The starting design is a nanobody whose three binding loops rest on a largely β-strand surface of a DUF1036 domain-containing protein from Actinomycetes. All structures and binding effects described here are computed, and none has been measured.

Target (possibly one domain of the protein): MGLYFQNSTSGTVWVAYAYSNSDCSSEGDPWSKKGWFQVAPSTEVKVRSGPVNGAKYFFFAENQDRSRSWSGEFTTQLPDRAFDWCWTTGSSDSRLLGMRKIIAPVTSIDHTINLT

Starting nanobody: EVQLLESGGGLVQPGGSLRLSCAASGRTFSIRHMGWFRQAPGKGREFVATISWSTGATYYGDSVKGRFTISRDNSKNTAYLQMNSLRAEDTAVYYCAAYVGGNGNLRNPSTFNYWGQGTQVTVSS

Residues are numbered sequentially along each chain, not by an antibody scheme.

In CDR1, Arg32 packs against target Tyr4, forms salt bridges with Glu44 and Asp110, and hydrogen-bonds to Thr112. His33 also engages Glu44. In CDR2, Ser52 and Thr55 hydrogen-bond to target Gln6, and Tyr59 to Ser8, a loop residue. CDR3 follows the target strand from Ser42 to Lys46: Gly104 and Leu106 pair with its backbone, while Tyr99, Asn103 and Arg107 add side-chain contacts.

## Mutant 1: positions 54 and 99

Together, p.Ser54Arg and p.Tyr99Leu are expected to leave affinity about the same, so the starting design remains the running best. Ser54 only grazes target Thr112, whereas the longer, positive arginine forms a salt bridge with Asp110. Leucine at 99, however, lacks tyrosine's hydroxyl and ring, and gives up the hydrogen bond and packing with target Glu44. A gain and a loss may be cancelling.

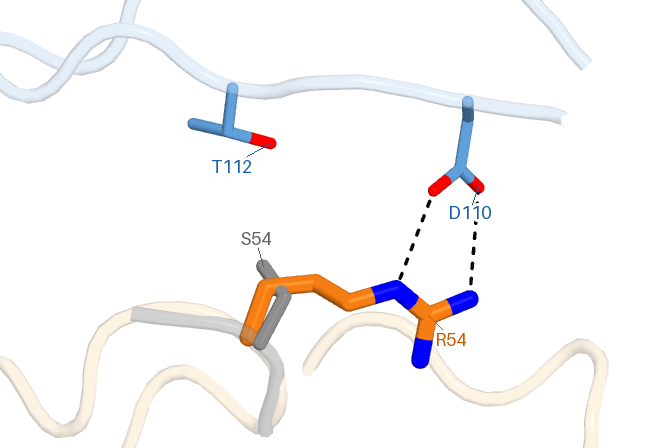
The p.Ser54Arg change near target Asp110 and Thr112, with the old side chain gray, the new one orange and target residues blue. Only one of the repeated predictions is pictured each time, with dashes for its possible hydrogen bonds; a bond that most other predictions lack is treated as absent in the text.

## Mutant 2: positions 53 and 54

Pairing p.Trp53Leu with p.Ser54Arg is expected to enhance affinity greatly, and this mutant becomes the running best. Arg54 again reaches target Asp110, and binder Thr55 now packs on Gln6, although Tyr99 loses its packing on Glu44. Neither tryptophan nor leucine at 53 touches the target steadily. The salt bridge is a plausible contributor, but this comparison cannot divide the credit between the changes.

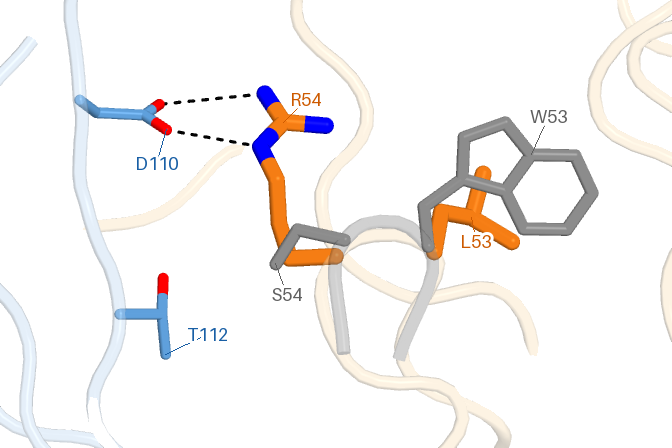
The p.Trp53Leu and p.Ser54Arg changes, with target Asp110 and Thr112.

## Mutant 3: position 101

The change p.Gly101Pro is expected to reduce affinity and is not kept. Glycine brushes target Tyr4 and Glu44, while proline makes no steady contact. Binder His33 gains packing on Glu44 but loses a hydrogen bond to Gln6. Proline's ring restricts the backbone and may disfavor the shape CDR3 needs here.

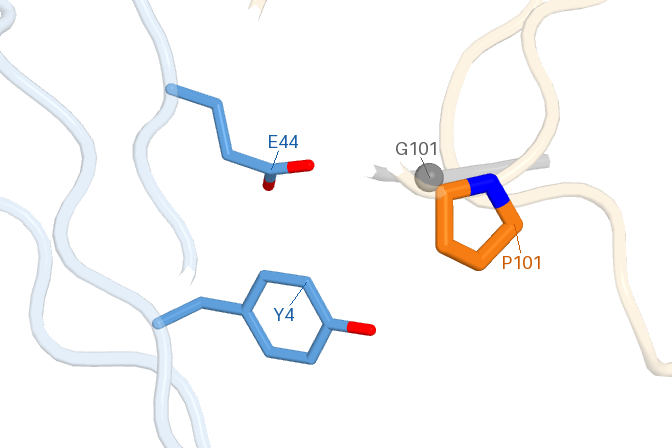
The p.Gly101Pro change beside target Tyr4 and Glu44.

## Mutant 4: positions 32 and 105

With p.Arg32Lys and p.Asn105Thr, affinity is expected to fall sharply, and both are discarded. The complex can no longer be modelled reliably, so the new contacts are unknown. Lysine keeps the charge but lacks the broad guanidinium group with which Arg32 spans target Glu44, Asp110 and Thr112. Asn105 only skims target Ser42 and Thr43, making position 32 the likelier cause, though the changes are not separated.

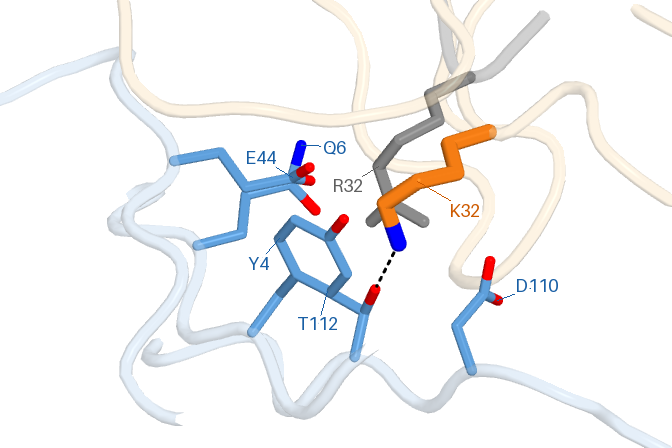
The p.Arg32Lys change among target Tyr4, Gln6, Glu44, Asp110 and Thr112.

## Mutant 5: position 32

On its own, p.Arg32Asn is expected to reduce affinity severely, leaving mutant 2 the running best. Again no dependable binding arrangement emerges. Short, neutral asparagine cannot form salt bridges with target Glu44 and Asp110, which suggests that polarity alone is insufficient here.

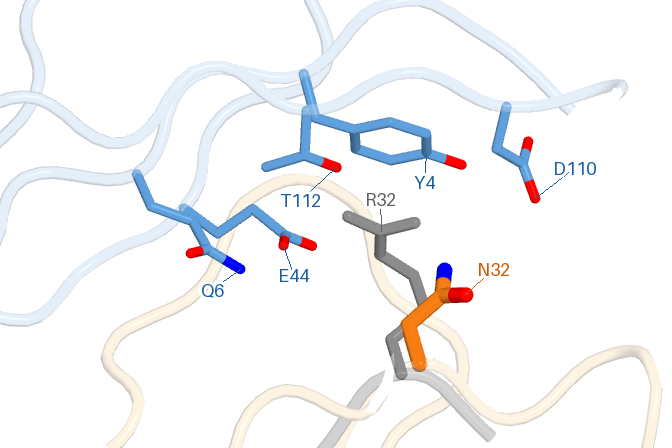
The p.Arg32Asn change, with target Tyr4, Gln6, Glu44, Asp110 and Thr112.

## Mutant 6: position 54

A large reduction in affinity is expected from p.Arg54His, which is set aside. The salt bridge to target Asp110 gives way to glancing contact with Asp110 and Thr112, and binder Thr55 stops packing on Gln6. Histidine is shorter and mostly uncharged at neutral pH, so the result supports a real contribution from arginine's reach and charge.

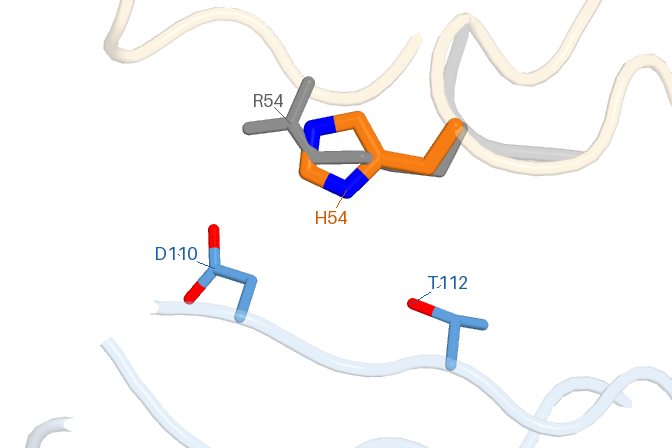
The p.Arg54His change next to target Asp110 and Thr112.

## Mutant 7: position 57

Introducing p.Ala57Glu is expected to reduce affinity substantially, and alanine stays. Ala57 sits lightly against target Gln6, Ser8 and Asn114. Glutamate packs on Ser8, but binder His33, Ser52 and Thr55 all lose their hydrogen bonds to Gln6, while Tyr59 and Leu106 gain contact with it. The larger, charged side chain probably disturbs the polar network around Gln6.

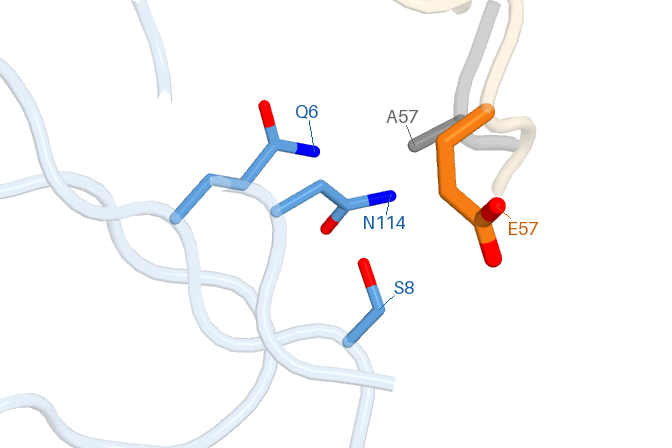
The p.Ala57Glu change near target Gln6, Ser8 and Asn114.

## Mutant 8: position 100

The change p.Val100Glu is expected to enhance affinity and joins the running best. Neither valine nor glutamate contacts the target steadily. Nearby, the backbone of binder Gly102 gains a hydrogen bond to target Glu44 and His33 packs on the same residue, while His33 and Thr55 lose contacts with Gln6. Direct contacts do not explain the gain, which may come from a shift in CDR3.

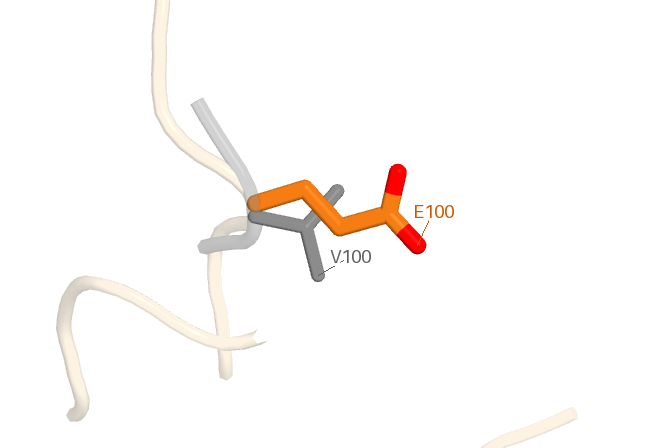
The p.Val100Glu change, with no target residue close enough to be drawn.

## Mutant 9: position 32

Affinity is expected to drop steeply with p.Arg32Leu, so mutant 8 remains the running best. The model finds no convincing placement for the nanobody. Leucine might pack on target Tyr4, but offers nothing to the carboxylates of Glu44 and Asp110. Taken with the other replacements, this suggests that the site needs arginine's charge and geometry together.

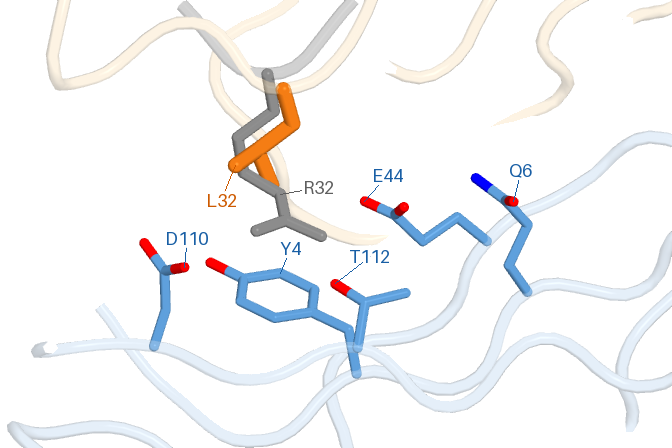
The p.Arg32Leu change amid target Tyr4, Gln6, Glu44, Asp110 and Thr112.

## Mutant 10: positions 59 and 107

The combination of p.Tyr59Phe and p.Arg107Lys is expected to make little difference to affinity and is not carried forward. Phe59 loses the hydrogen bond to target Ser8 but packs on Ser8 and Ser42. Lys107 likewise loses a hydrogen bond to Ser42 while still packing there. These bonds appear dispensable when the packing remains.

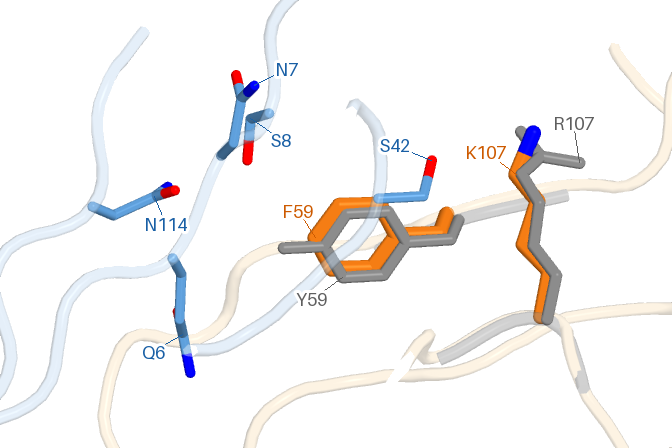
The p.Tyr59Phe and p.Arg107Lys changes, with target Gln6, Asn7, Ser8, Ser42 and Asn114.

## Mutant 11: position 103

For p.Asn103Tyr, a marked reduction in affinity is expected, and asparagine is retained. Both side chains pack on target Val45, but only asparagine hydrogen-bonds to the backbone of Lys46. Its compact amide seems to fit the strand in a way that a bulky ring cannot.

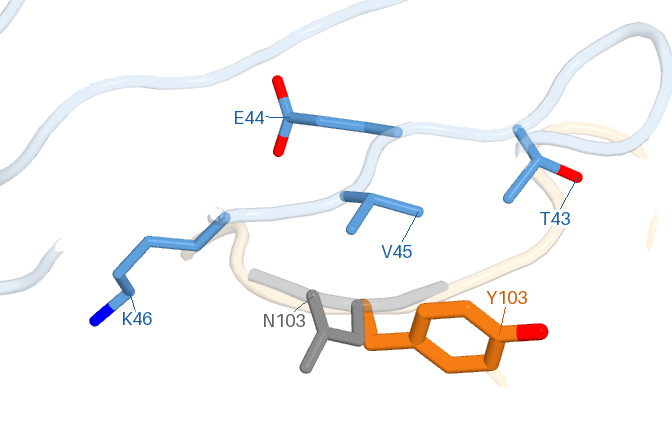
The p.Asn103Tyr change along target Thr43, Glu44, Val45 and Lys46.

## Mutant 12: position 54

Made now in the design carrying Glu100, p.Arg54His is again expected to reduce affinity greatly and is dropped. Histidine makes only faint contact with target Asp110, and the salt bridge disappears. The same result in both backgrounds strengthens the case for that charge pair.

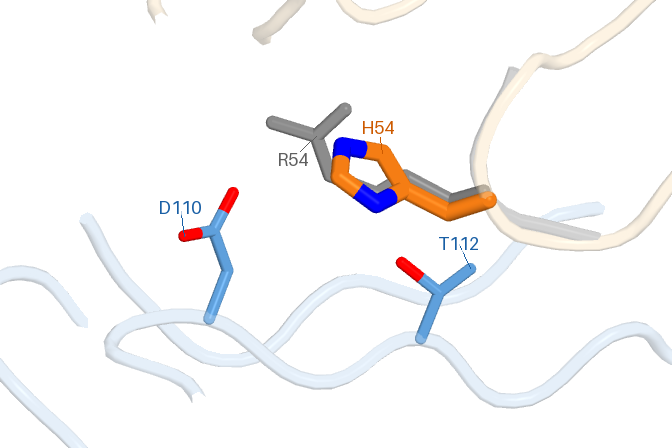
The p.Arg54His change beside target Asp110 and Thr112.

## Mutant 13: position 102

The change p.Gly102Tyr is expected to reduce affinity drastically and is not adopted. Gly102 hydrogen-bonds through its backbone to target Glu44, whereas the mutant yields no trustworthy complex. So close an approach probably leaves no room for an aromatic ring, or requires glycine's backbone freedom.

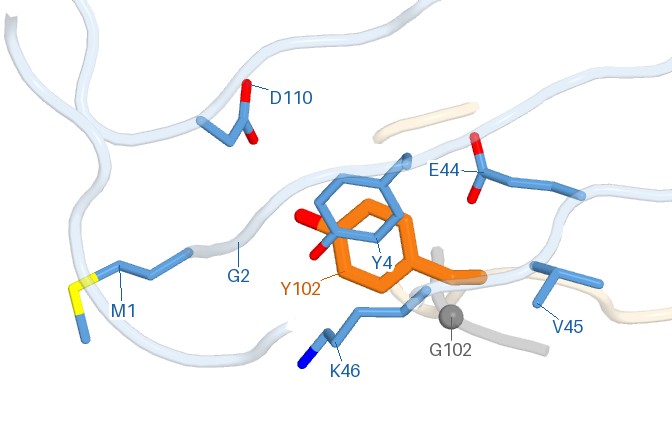
The p.Gly102Tyr mutant laid onto the earlier design's pose, with target Met1, Gly2, Tyr4, Glu44, Val45, Lys46 and Asp110.

## Mutant 14: position 54

Reduced affinity is expected with p.Arg54Asn, so arginine stays. Asparagine trades the salt bridge with target Asp110 for a hydrogen bond to Thr112, while binder His33 and Thr55 lose packing on Glu44 and Asn114, respectively. The penalty is smaller than with histidine, perhaps because the new bond partly compensates.

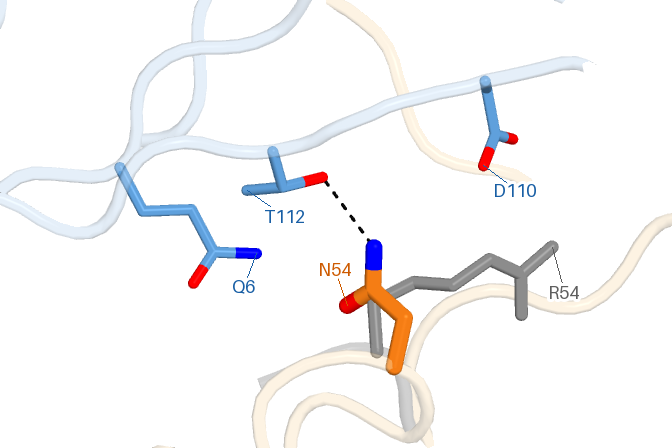
The p.Arg54Asn change near target Gln6, Asp110 and Thr112.

## Mutant 15: position 99

The change p.Tyr99Trp is expected to enhance affinity, giving a new running best. In the preceding best design, Tyr99 has only marginal contact with target Glu44. The larger indole packs against it, and binder Gly102 gains a backbone-to-backbone hydrogen bond with target Lys46. Tryptophan may fill spare space and help settle CDR3 along the strand.

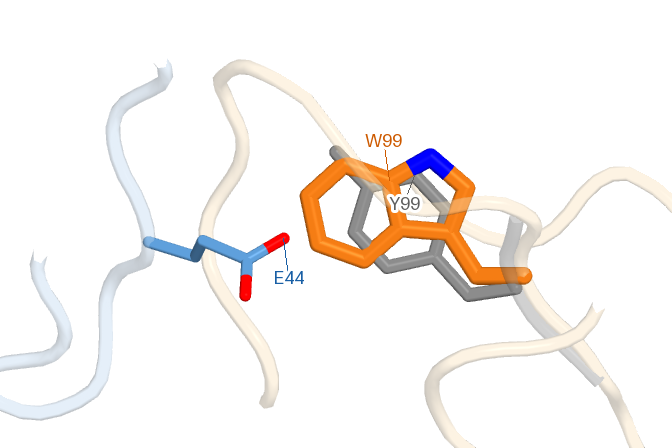
The p.Tyr99Trp change next to target Glu44.

## Mutant 16: positions 105 and 106

Together, p.Asn105Tyr and p.Leu106Ser are expected to reduce affinity heavily, and neither is kept. Asn105 packs on target Thr43, and Leu106 both packs on Ser42 and pairs with its backbone. The mutant cannot be placed with confidence. Added bulk at 105, lost packing at 106, or both could be responsible.

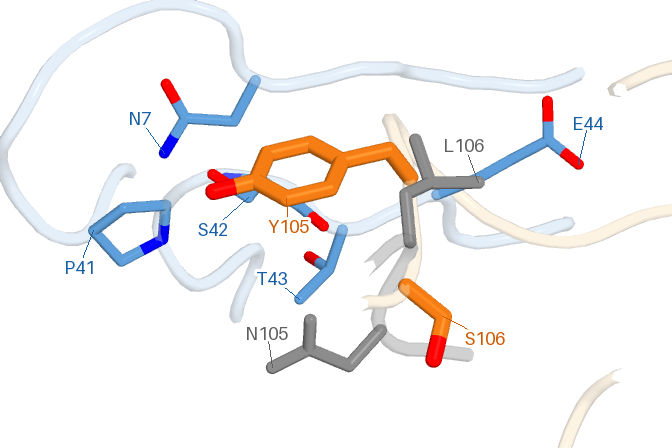
The p.Asn105Tyr and p.Leu106Ser mutant laid onto the earlier design's pose, with target Asn7, Pro41, Ser42, Thr43 and Glu44.

## What the target wants

The best design overall is mutant 15, carrying p.Trp53Leu, p.Ser54Arg, p.Tyr99Trp and p.Val100Glu. Its interface is confidently modelled, and its affinity is expected to be far higher than that of the starting design.

Final nanobody: EVQLLESGGGLVQPGGSLRLSCAASGRTFSIRHMGWFRQAPGKGREFVATISLRTGATYYGDSVKGRFTISRDNSKNTAYLQMNSLRAEDTAVYYCAAWEGGNGNLRNPSTFNYWGQGTQVTVSS

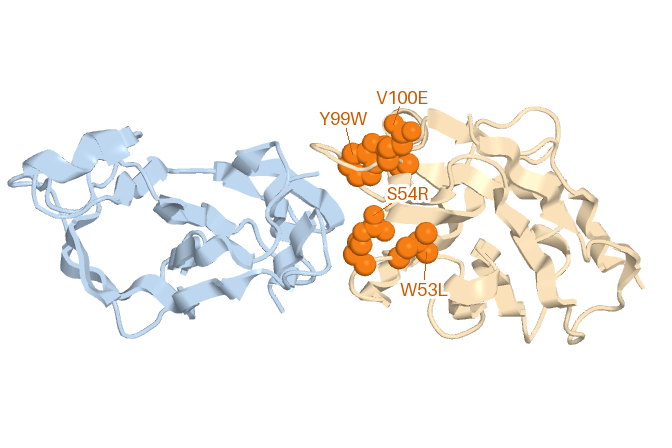
The whole final complex, with the target pale blue, the binder pale orange and side chains that differ from the start as orange spheres.

The predictions favor arginine at binder positions 32 and 54, facing the acidic patch of target Glu44 and Asp110. They favor a large aromatic at 99 against Glu44, and a CDR3 that lies close along the Ser42 to Lys46 strand, with glycine at 101 and 102, asparagine at 103 and the backbone pairing of Gly104 and Leu106 intact. Small Ala57 appears to let Ser52 and Thr55 keep their hold on target Gln6. Glu100 is favored without direct contact, the contribution of Leu53 is unresolved, and positions 59 and 107 tolerate the conservative pair tested. The models argue against shortening or neutralizing either key arginine, placing glutamate at 57 or proline at 101, and crowding the target strand with aromatic rings at 102 or 103.